Engineer: The target is DnaJ homolog subfamily C member 24, with this sequence: MMAREQMPKKDWYGVLGADPSADVSDLKQKYQKLLLMYHPDKQSTATPAETLEEHRQKFIEVGQAWKVLGNEELRKEYDLQRHEDELRSVGPVHAHVYLEEMSWNEDERSFSLSCRCGGTYSVCEQEVAATGLVPCDTCSLMVELLHNS

The starting minibinder is: QSLEELKAEIEKLQKFVYFYKRLKEIAKKQGEKKRYRRYKRYYKVYFKTFVRHLNKYRRAKRENQ

Co-folded model of the target and the binder:
Amino acid sequence: MMAREQMPKKDWYGVLGADPSADVSDLKQKYQKLLLMYHPDKQSTATPAETLEEHRQKFIEVGQAWKVLGNEELRKEYDLQRHEDELRSVGPVHAHVYLEEMSWNEDERSFSLSCRCGGTYSVCEQEVAATGLVPCDTCSLMVELLHNS
Amino acid sequence: QSLEELKAEIEKLQKFVYFYKRLKEIAKKQGEKKRYRRYKRYYKVYFKTFVRHLNKYRRAKRENQ
């Protein structure tokens, strides 16, 4: 299974032409129809080279989609990743910042960063090691805090 | 203006609250301890932000009456 943050997203349901709520028997039907359509045995020597390559790529893609969606555990992990990625694509803007990019306030003993709304992202020294998401104190924006090690 | 913007932000925040609540429950059932703790922390952050914005909306609504 690909790591969510470092790999391009693939829409395996889109590859099969299936609704994400489809049961496994519907997914299997979709898979089997596409498999027959793009099977190498269905290609003739009269098929243009560009079409042949396209069909070969789709055959591989369809197999990859079924490898994930036809396995109950892999499908659950894929759906979990998909929900999180969907939410991030339409939700509050997340910026990724390293702790070194934040300003240190000696009096408050806290790290801070200015928000574009005029508010502040702030995390105290005691909580910084356990902190991954820091909300603006004024608006709904948030930053993800990254560490270099 | 401000009321409509606050209401839209509250609705968006509520979606994040529900999604991270569900993600943490799924991670808990799967025994994914690191993911569970991360989703639980995200849930708490979004929930506090949601409550703060809801309180802003309630105050602004009373002031407009």

Analyst: All structures and binding effects here are computed estimates, untested by experiment.

Engineer: Should I expect Y39F/H53M in the binder to boost binding?

Analyst: Yes, a large boost is likely. The starting design has no reliable docking arrangement, whereas this mutant does. In the binder's second helix, M53 rests against target C139 and S140, and F39 grazes target E84. Flexible, nonpolar methionine may suit that loop, but neither replacement can be credited alone. This becomes the working design.

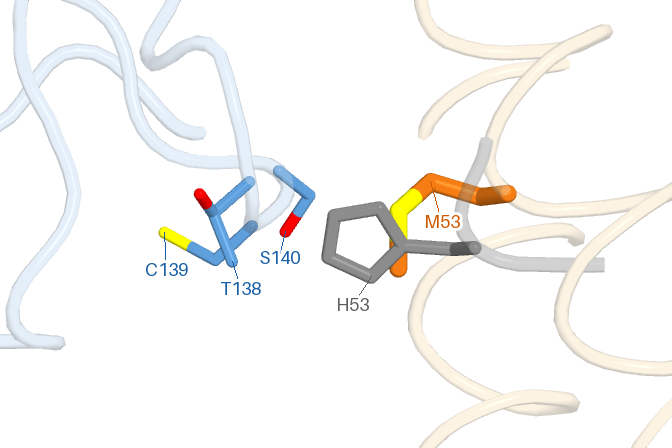
H53M beside target T138, C139 and S140, with the old side chain gray, the new one orange and target residues blue. Only one of the repeated predictions is pictured each time, with dashes for its possible hydrogen bonds; the discussion ignores those that don't recur across predictions.

Engineer: Is F19K/M53Q expected to increase affinity for the target?

Analyst: No; a large decrease is expected. F19, in the binder's first helix, lies against target L80, E84 and L87, while M53 meets target C139 and S140. The mutant has no dependable pose, perhaps because both nonpolar contacts turn polar. We keep the working design.

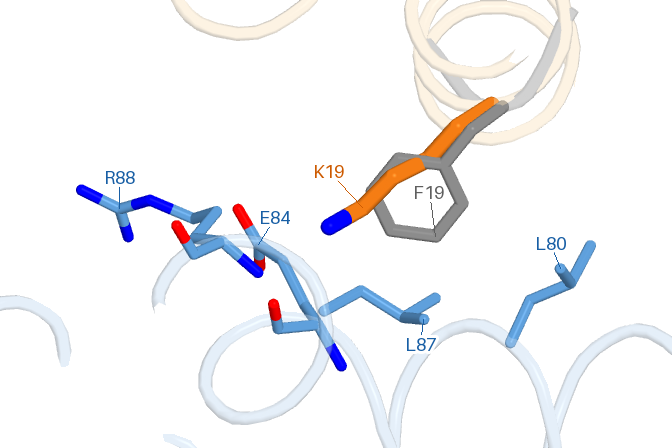
F19K laid onto the earlier pose, near target L80, E84, L87 and R88.

Engineer: Does F16H improve complementarity at the interface?

Analyst: No, predicted binding worsens, so F16 stays. This first-helix ring sits against target L87, G91 and P92. Histidine keeps those contacts and adds a hydrogen bond to the L87 backbone, but the largely nonpolar patch apparently prefers a more hydrophobic ring.

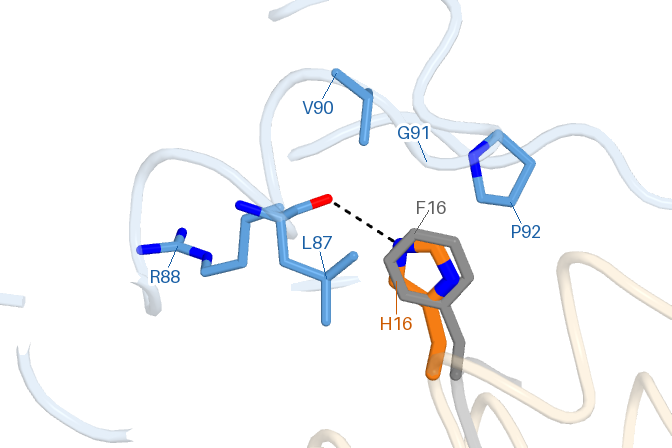
F16H with target L87, G91 and P92.

Engineer: Should I expect a boost from F19D/Y46K?

Analyst: No, expect a steep decline, and we drop the pair. Binder F19 covers target L80, E84 and L87, and second-helix Y46 covers target P92, L133 and M142. With both charged, no convincing pose remains. Burying charges against those hydrophobic groups is probably costly, though the two effects cannot be separated.

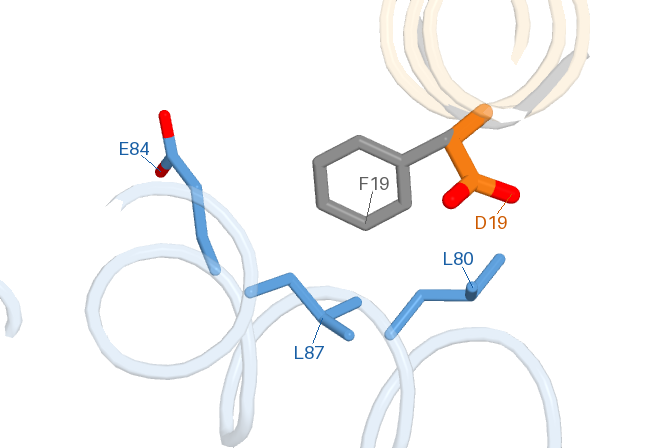
F19D superimposed on the earlier pose, beside target L80, E84 and L87.

Engineer: Is E9Y expected to increase affinity?

Analyst: No; a sharp decrease is expected, so we discard it. E9, early in the binder's first helix, hydrogen-bonds to target S140. With tyrosine, the binder cannot be placed reliably. A bulky ring may fit poorly where a carboxylate meets the serine.

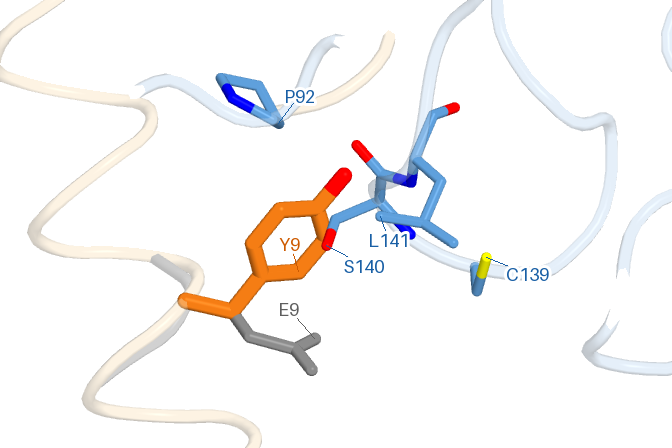
E9Y laid onto the earlier pose, near target P92, C139 and S140.

Engineer: Does E9D improve the fit to the target?

Analyst: Yes, modelled binding improves. Aspartate retains glutamate's hydrogen bond to target S140 and also nestles against that residue. Being one carbon shorter, it may hold the same acidic group more snugly. D9 joins the working design.

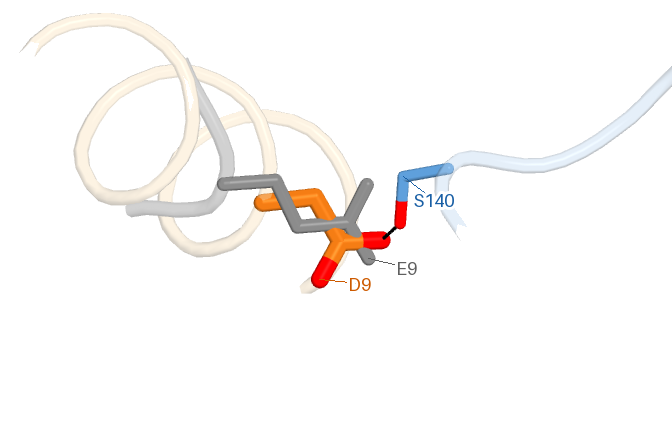
E9D beside target S140.

Engineer: Should I expect R52Y to boost binding?

Analyst: No, expect a large decline. R52, in the binder's second helix, hydrogen-bonds to the backbone of target C136, T138 and C139 and leans on D137. The tyrosine mutant has no settled pose. Its rigid ring cannot reproduce those bonds and may crowd the loop. R52 stays.

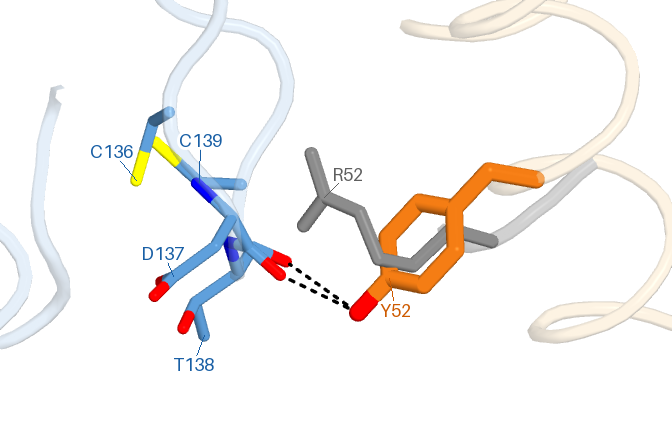
R52Y with target C136, D137, T138 and C139.

Engineer: Is R41Q expected to raise affinity?

Analyst: Yes, an increase is expected, and Q41 enters the working design. Arginine at this second-helix position touches target A130 and bonds to its backbone. Glutamine instead rests on target T131 and hydrogen-bonds to the G132 and L133 backbone, which plausibly suits a shorter side chain that can both donate and accept. Elsewhere, binder T49 gains contact with target S140, while binder K12 stops packing against target G91.

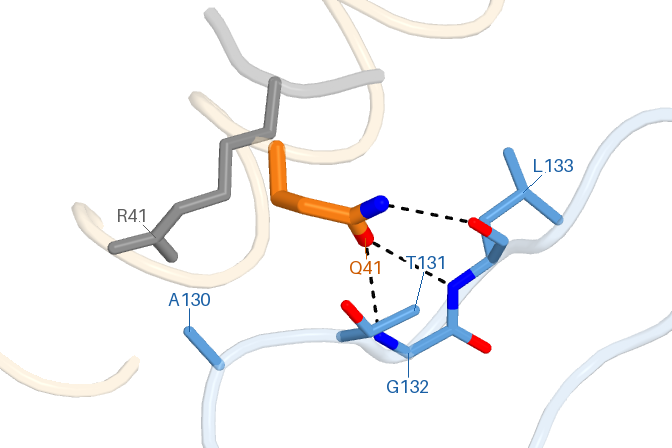
R41Q beside target A130, T131, G132 and L133.

Engineer: Does E32F improve complementarity?

Analyst: No, predicted binding is about the same, so E32 stays. This residue in the binder's loop has no lasting target contact, while phenylalanine reaches target K76, E77 and L80. Binder R35 and F39 also gain contacts with that helix, but T49 loses target S140. Extra contact at this edge brings no evident benefit.

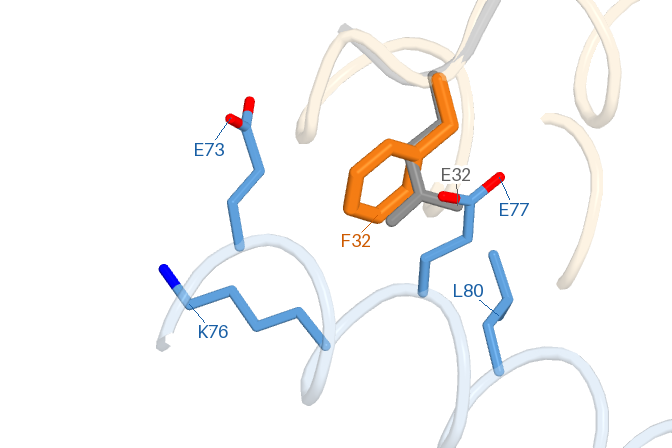
E32F near target K76, E77 and L80, with the old binder laid onto the new pose.

Engineer: Should I expect K24R to help binding?

Analyst: No, expect essentially no change. Neither lysine nor arginine at this first-helix position touches the target consistently, and the charge is conserved. We keep K24.

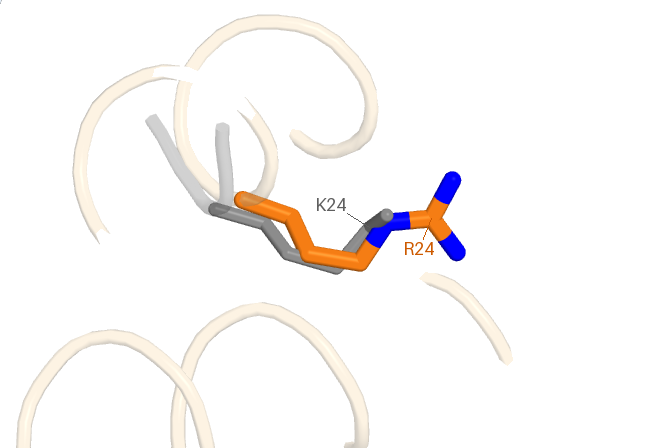
K24R, with no target residue close enough to be drawn.

Engineer: Is D9E/F19K expected to increase affinity?

Analyst: No; a large decrease is expected, and we retain neither. Binder E9 only brushes target S140, without aspartate's hydrogen bond. K19 gives up phenylalanine's contacts with target L80, H83 and L87, and binder L23 shifts from target L80 to H83. Losing that hydrophobic cover is a plausible cause, but this pair alone cannot establish it.

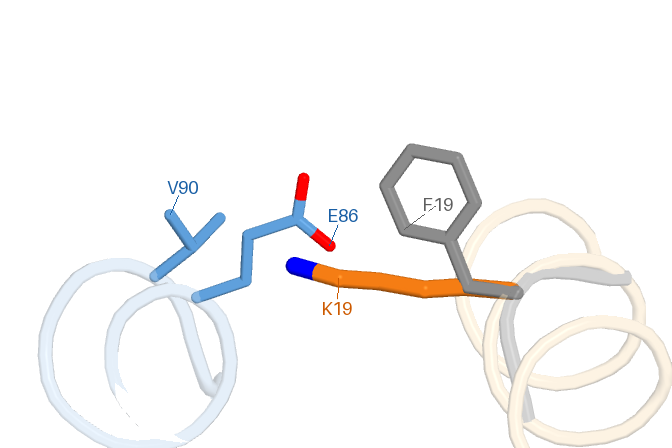
F19K near target E86 and V90, with the old binder laid onto the new pose.

Engineer: Does F19L/R52S improve the interface?

Analyst: No, modelled binding is roughly unchanged, so the working design stands. Binder L19 touches target E84 instead of L80, H83 and L87, and binder F16 gains target R88. S52 loses all of arginine's loop contacts. Those backbone bonds therefore look dispensable, at least in this pairing, and leucine may preserve enough hydrophobic character at 19.

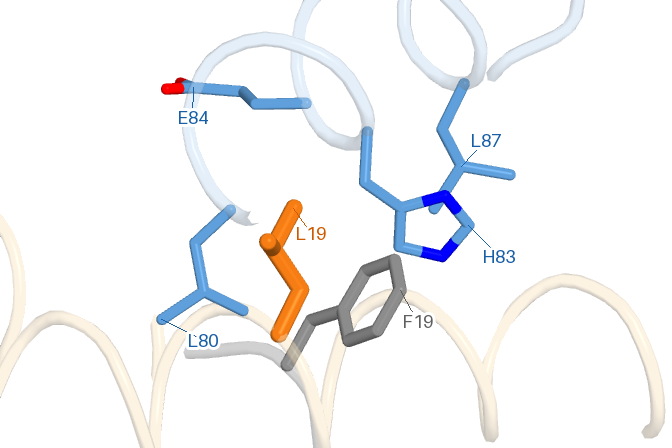
F19L among target L80, H83, E84 and L87.

Engineer: Should I expect I26E/F39L to boost binding?

Analyst: No, expect little change, and neither is kept. First-helix I26 rests on target E77 and binder F39 skims target E84, whereas neither replacement holds a contact. Binder L23 also loses target L80 and E84. Positions 26 and 39 appear peripheral.

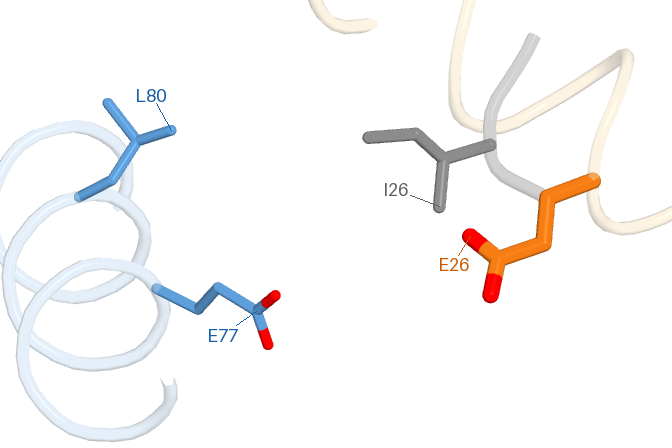
I26E near target E77 and L80.

Engineer: Is K12R expected to increase affinity?

Analyst: No; no real change is expected. K12, in the binder's first helix, hydrogen-bonds to the backbone of target V90, while arginine finds no steady partner. That bond seems to contribute little. K12 stays.

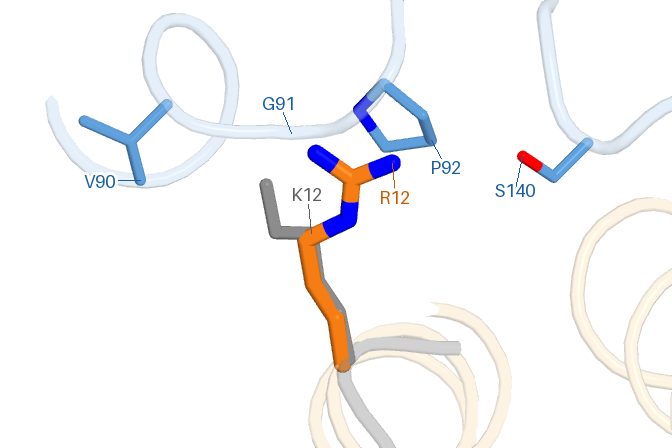
K12R near target V90, G91, P92 and S140.

Engineer: Does K12R/Q41H improve complementarity?

Analyst: No, predicted binding is about level, so we leave both out. Here binder R12 trades the target V90 bond for contact with P92 and a hydrogen bond to S140. Binder H41 keeps the backbone bonds to target G132 and L133 and packs along T131 through L133, while binder T49 loses target S140. Histidine seems able to fill glutamine's role.

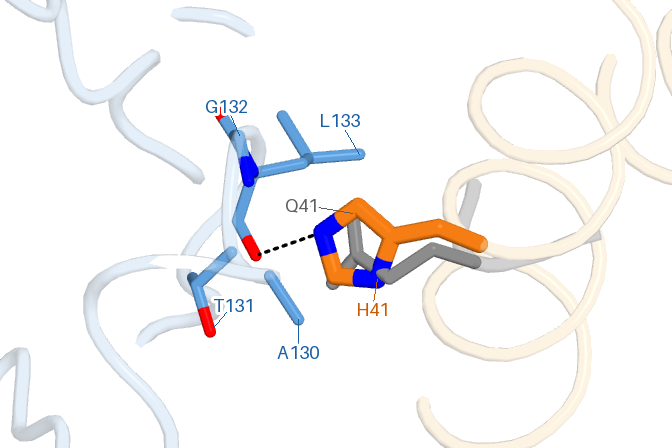
Q41H beside target T131, G132 and L133.

Engineer: Should I expect a boost from L23K/Q41F?

Analyst: No, expect a steep decline, and we drop the pair. First-helix L23 lies against target L80, Q81 and E84, and binder Q41 bonds to the target's G132 and L133 backbone. The mutant has no trustworthy pose. Lysine puts charge beside a leucine and phenylalanine's ring cannot make those bonds, so either could be responsible.

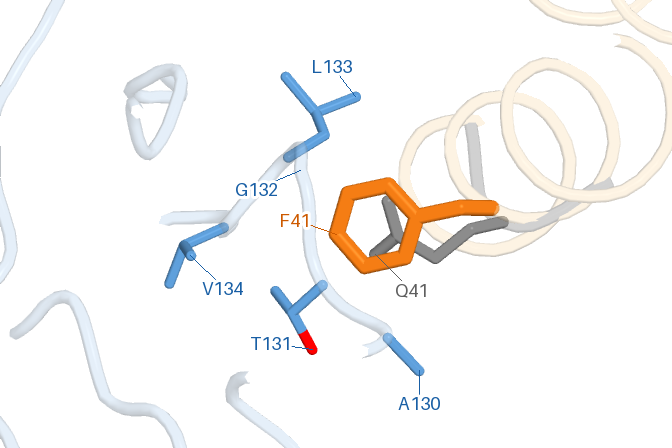
Q41F laid onto the earlier pose, near target T131, G132 and L133.

Engineer: Is D9E alone expected to increase affinity?

Analyst: No; no appreciable change is expected, and D9 stays. Glutamate loses the hydrogen bond and only grazes target S140. The contacts do not explain why aspartate's earlier advantage fades here. This result does point to F19K as the main cause of the predicted loss with D9E/F19K.

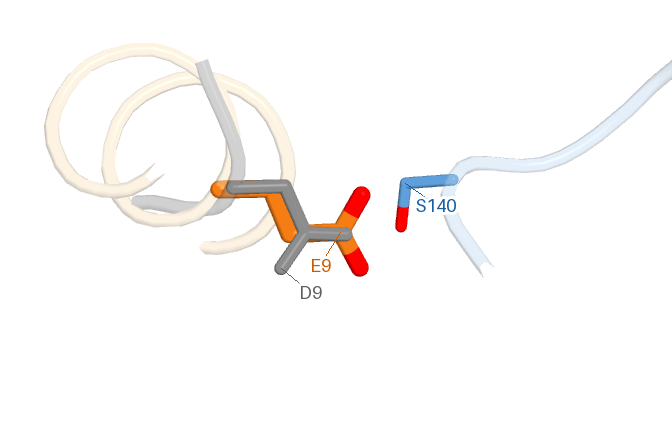
D9E next to target S140.

Engineer: Does L23V improve the fit?

Analyst: No, computed binding is about the same, so L23 stays. Leucine contacts target L80, Q81 and E84, while valine just reaches L80. Binder F16 gains target R88, and binder R38 is no longer close to that like charge. These shifts may offset the lost packing.

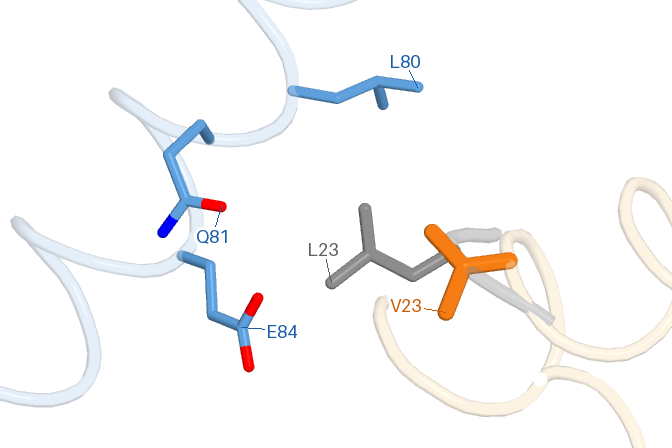
L23V beside target L80, Q81 and E84.

Engineer: Should I expect R52W to boost binding?

Analyst: No, expect a decline, so R52 stays. Tryptophan rests on target T138 and C139 without arginine's backbone bonds. Binder D9 also loses its bond to target S140, and binder M53 loses target C139. Since serine is tolerated alongside F19L, bulky rings probably hurt by disturbing the fit around this loop.

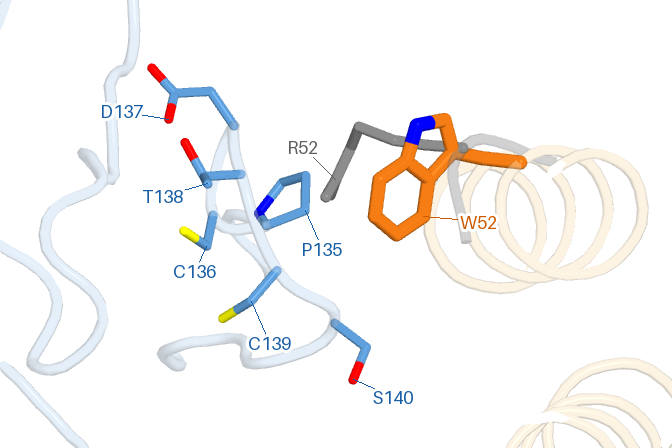
R52W against the target loop from P135 to S140.

Engineer: Which design comes out best, and what does this target want?

Analyst: The best carries E9D/Y39F/R41Q/H53M, with a confidently modelled interface and far better predicted binding than the start. Its sequence is: QSLEELKADIEKLQKFVYFYKRLKEIAKKQGEKKRYRRFKQYYKVYFKTFVRMLNKYRRAKRENQ

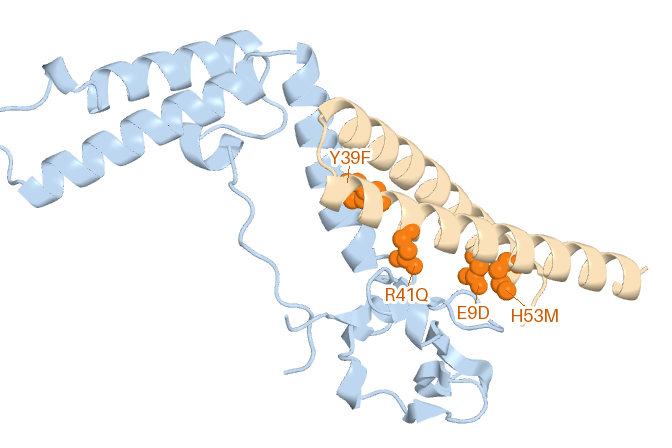
The final complex, with the target pale blue, the binder pale orange and side chains that differ from the start as orange spheres.

Analyst: The predictions favor a hydrophobic face on the binder's first helix: F16 against target L87, G91 and P92, and F19, or possibly leucine, near target L80 and L87, with leucine or valine at 23. On the second helix, V45, Y46 and T49 cover the patch around target L133 and M142, though none is tested alone. Binder Y20 and R38 add polar bonds to target E84, and Y42 to E144, also without a direct test.

Along the target's loops, the predictions favor glutamine at binder position 41, or perhaps histidine, to bond with the G132 and L133 backbone. Near target C139 and S140, they favor an acidic residue at 9 and, less certainly, methionine at 53. Arginine fits at 52, although its bonds appear optional. Binder positions 12, 24, 26, 32 and 39 seem forgiving of the replacements tried.

They disfavor charge at 19, histidine at 16, tyrosine at 9 and large aromatics at 52. Lysine at 23 or 46 and phenylalanine at 41 are suspect, but appear only in pairs.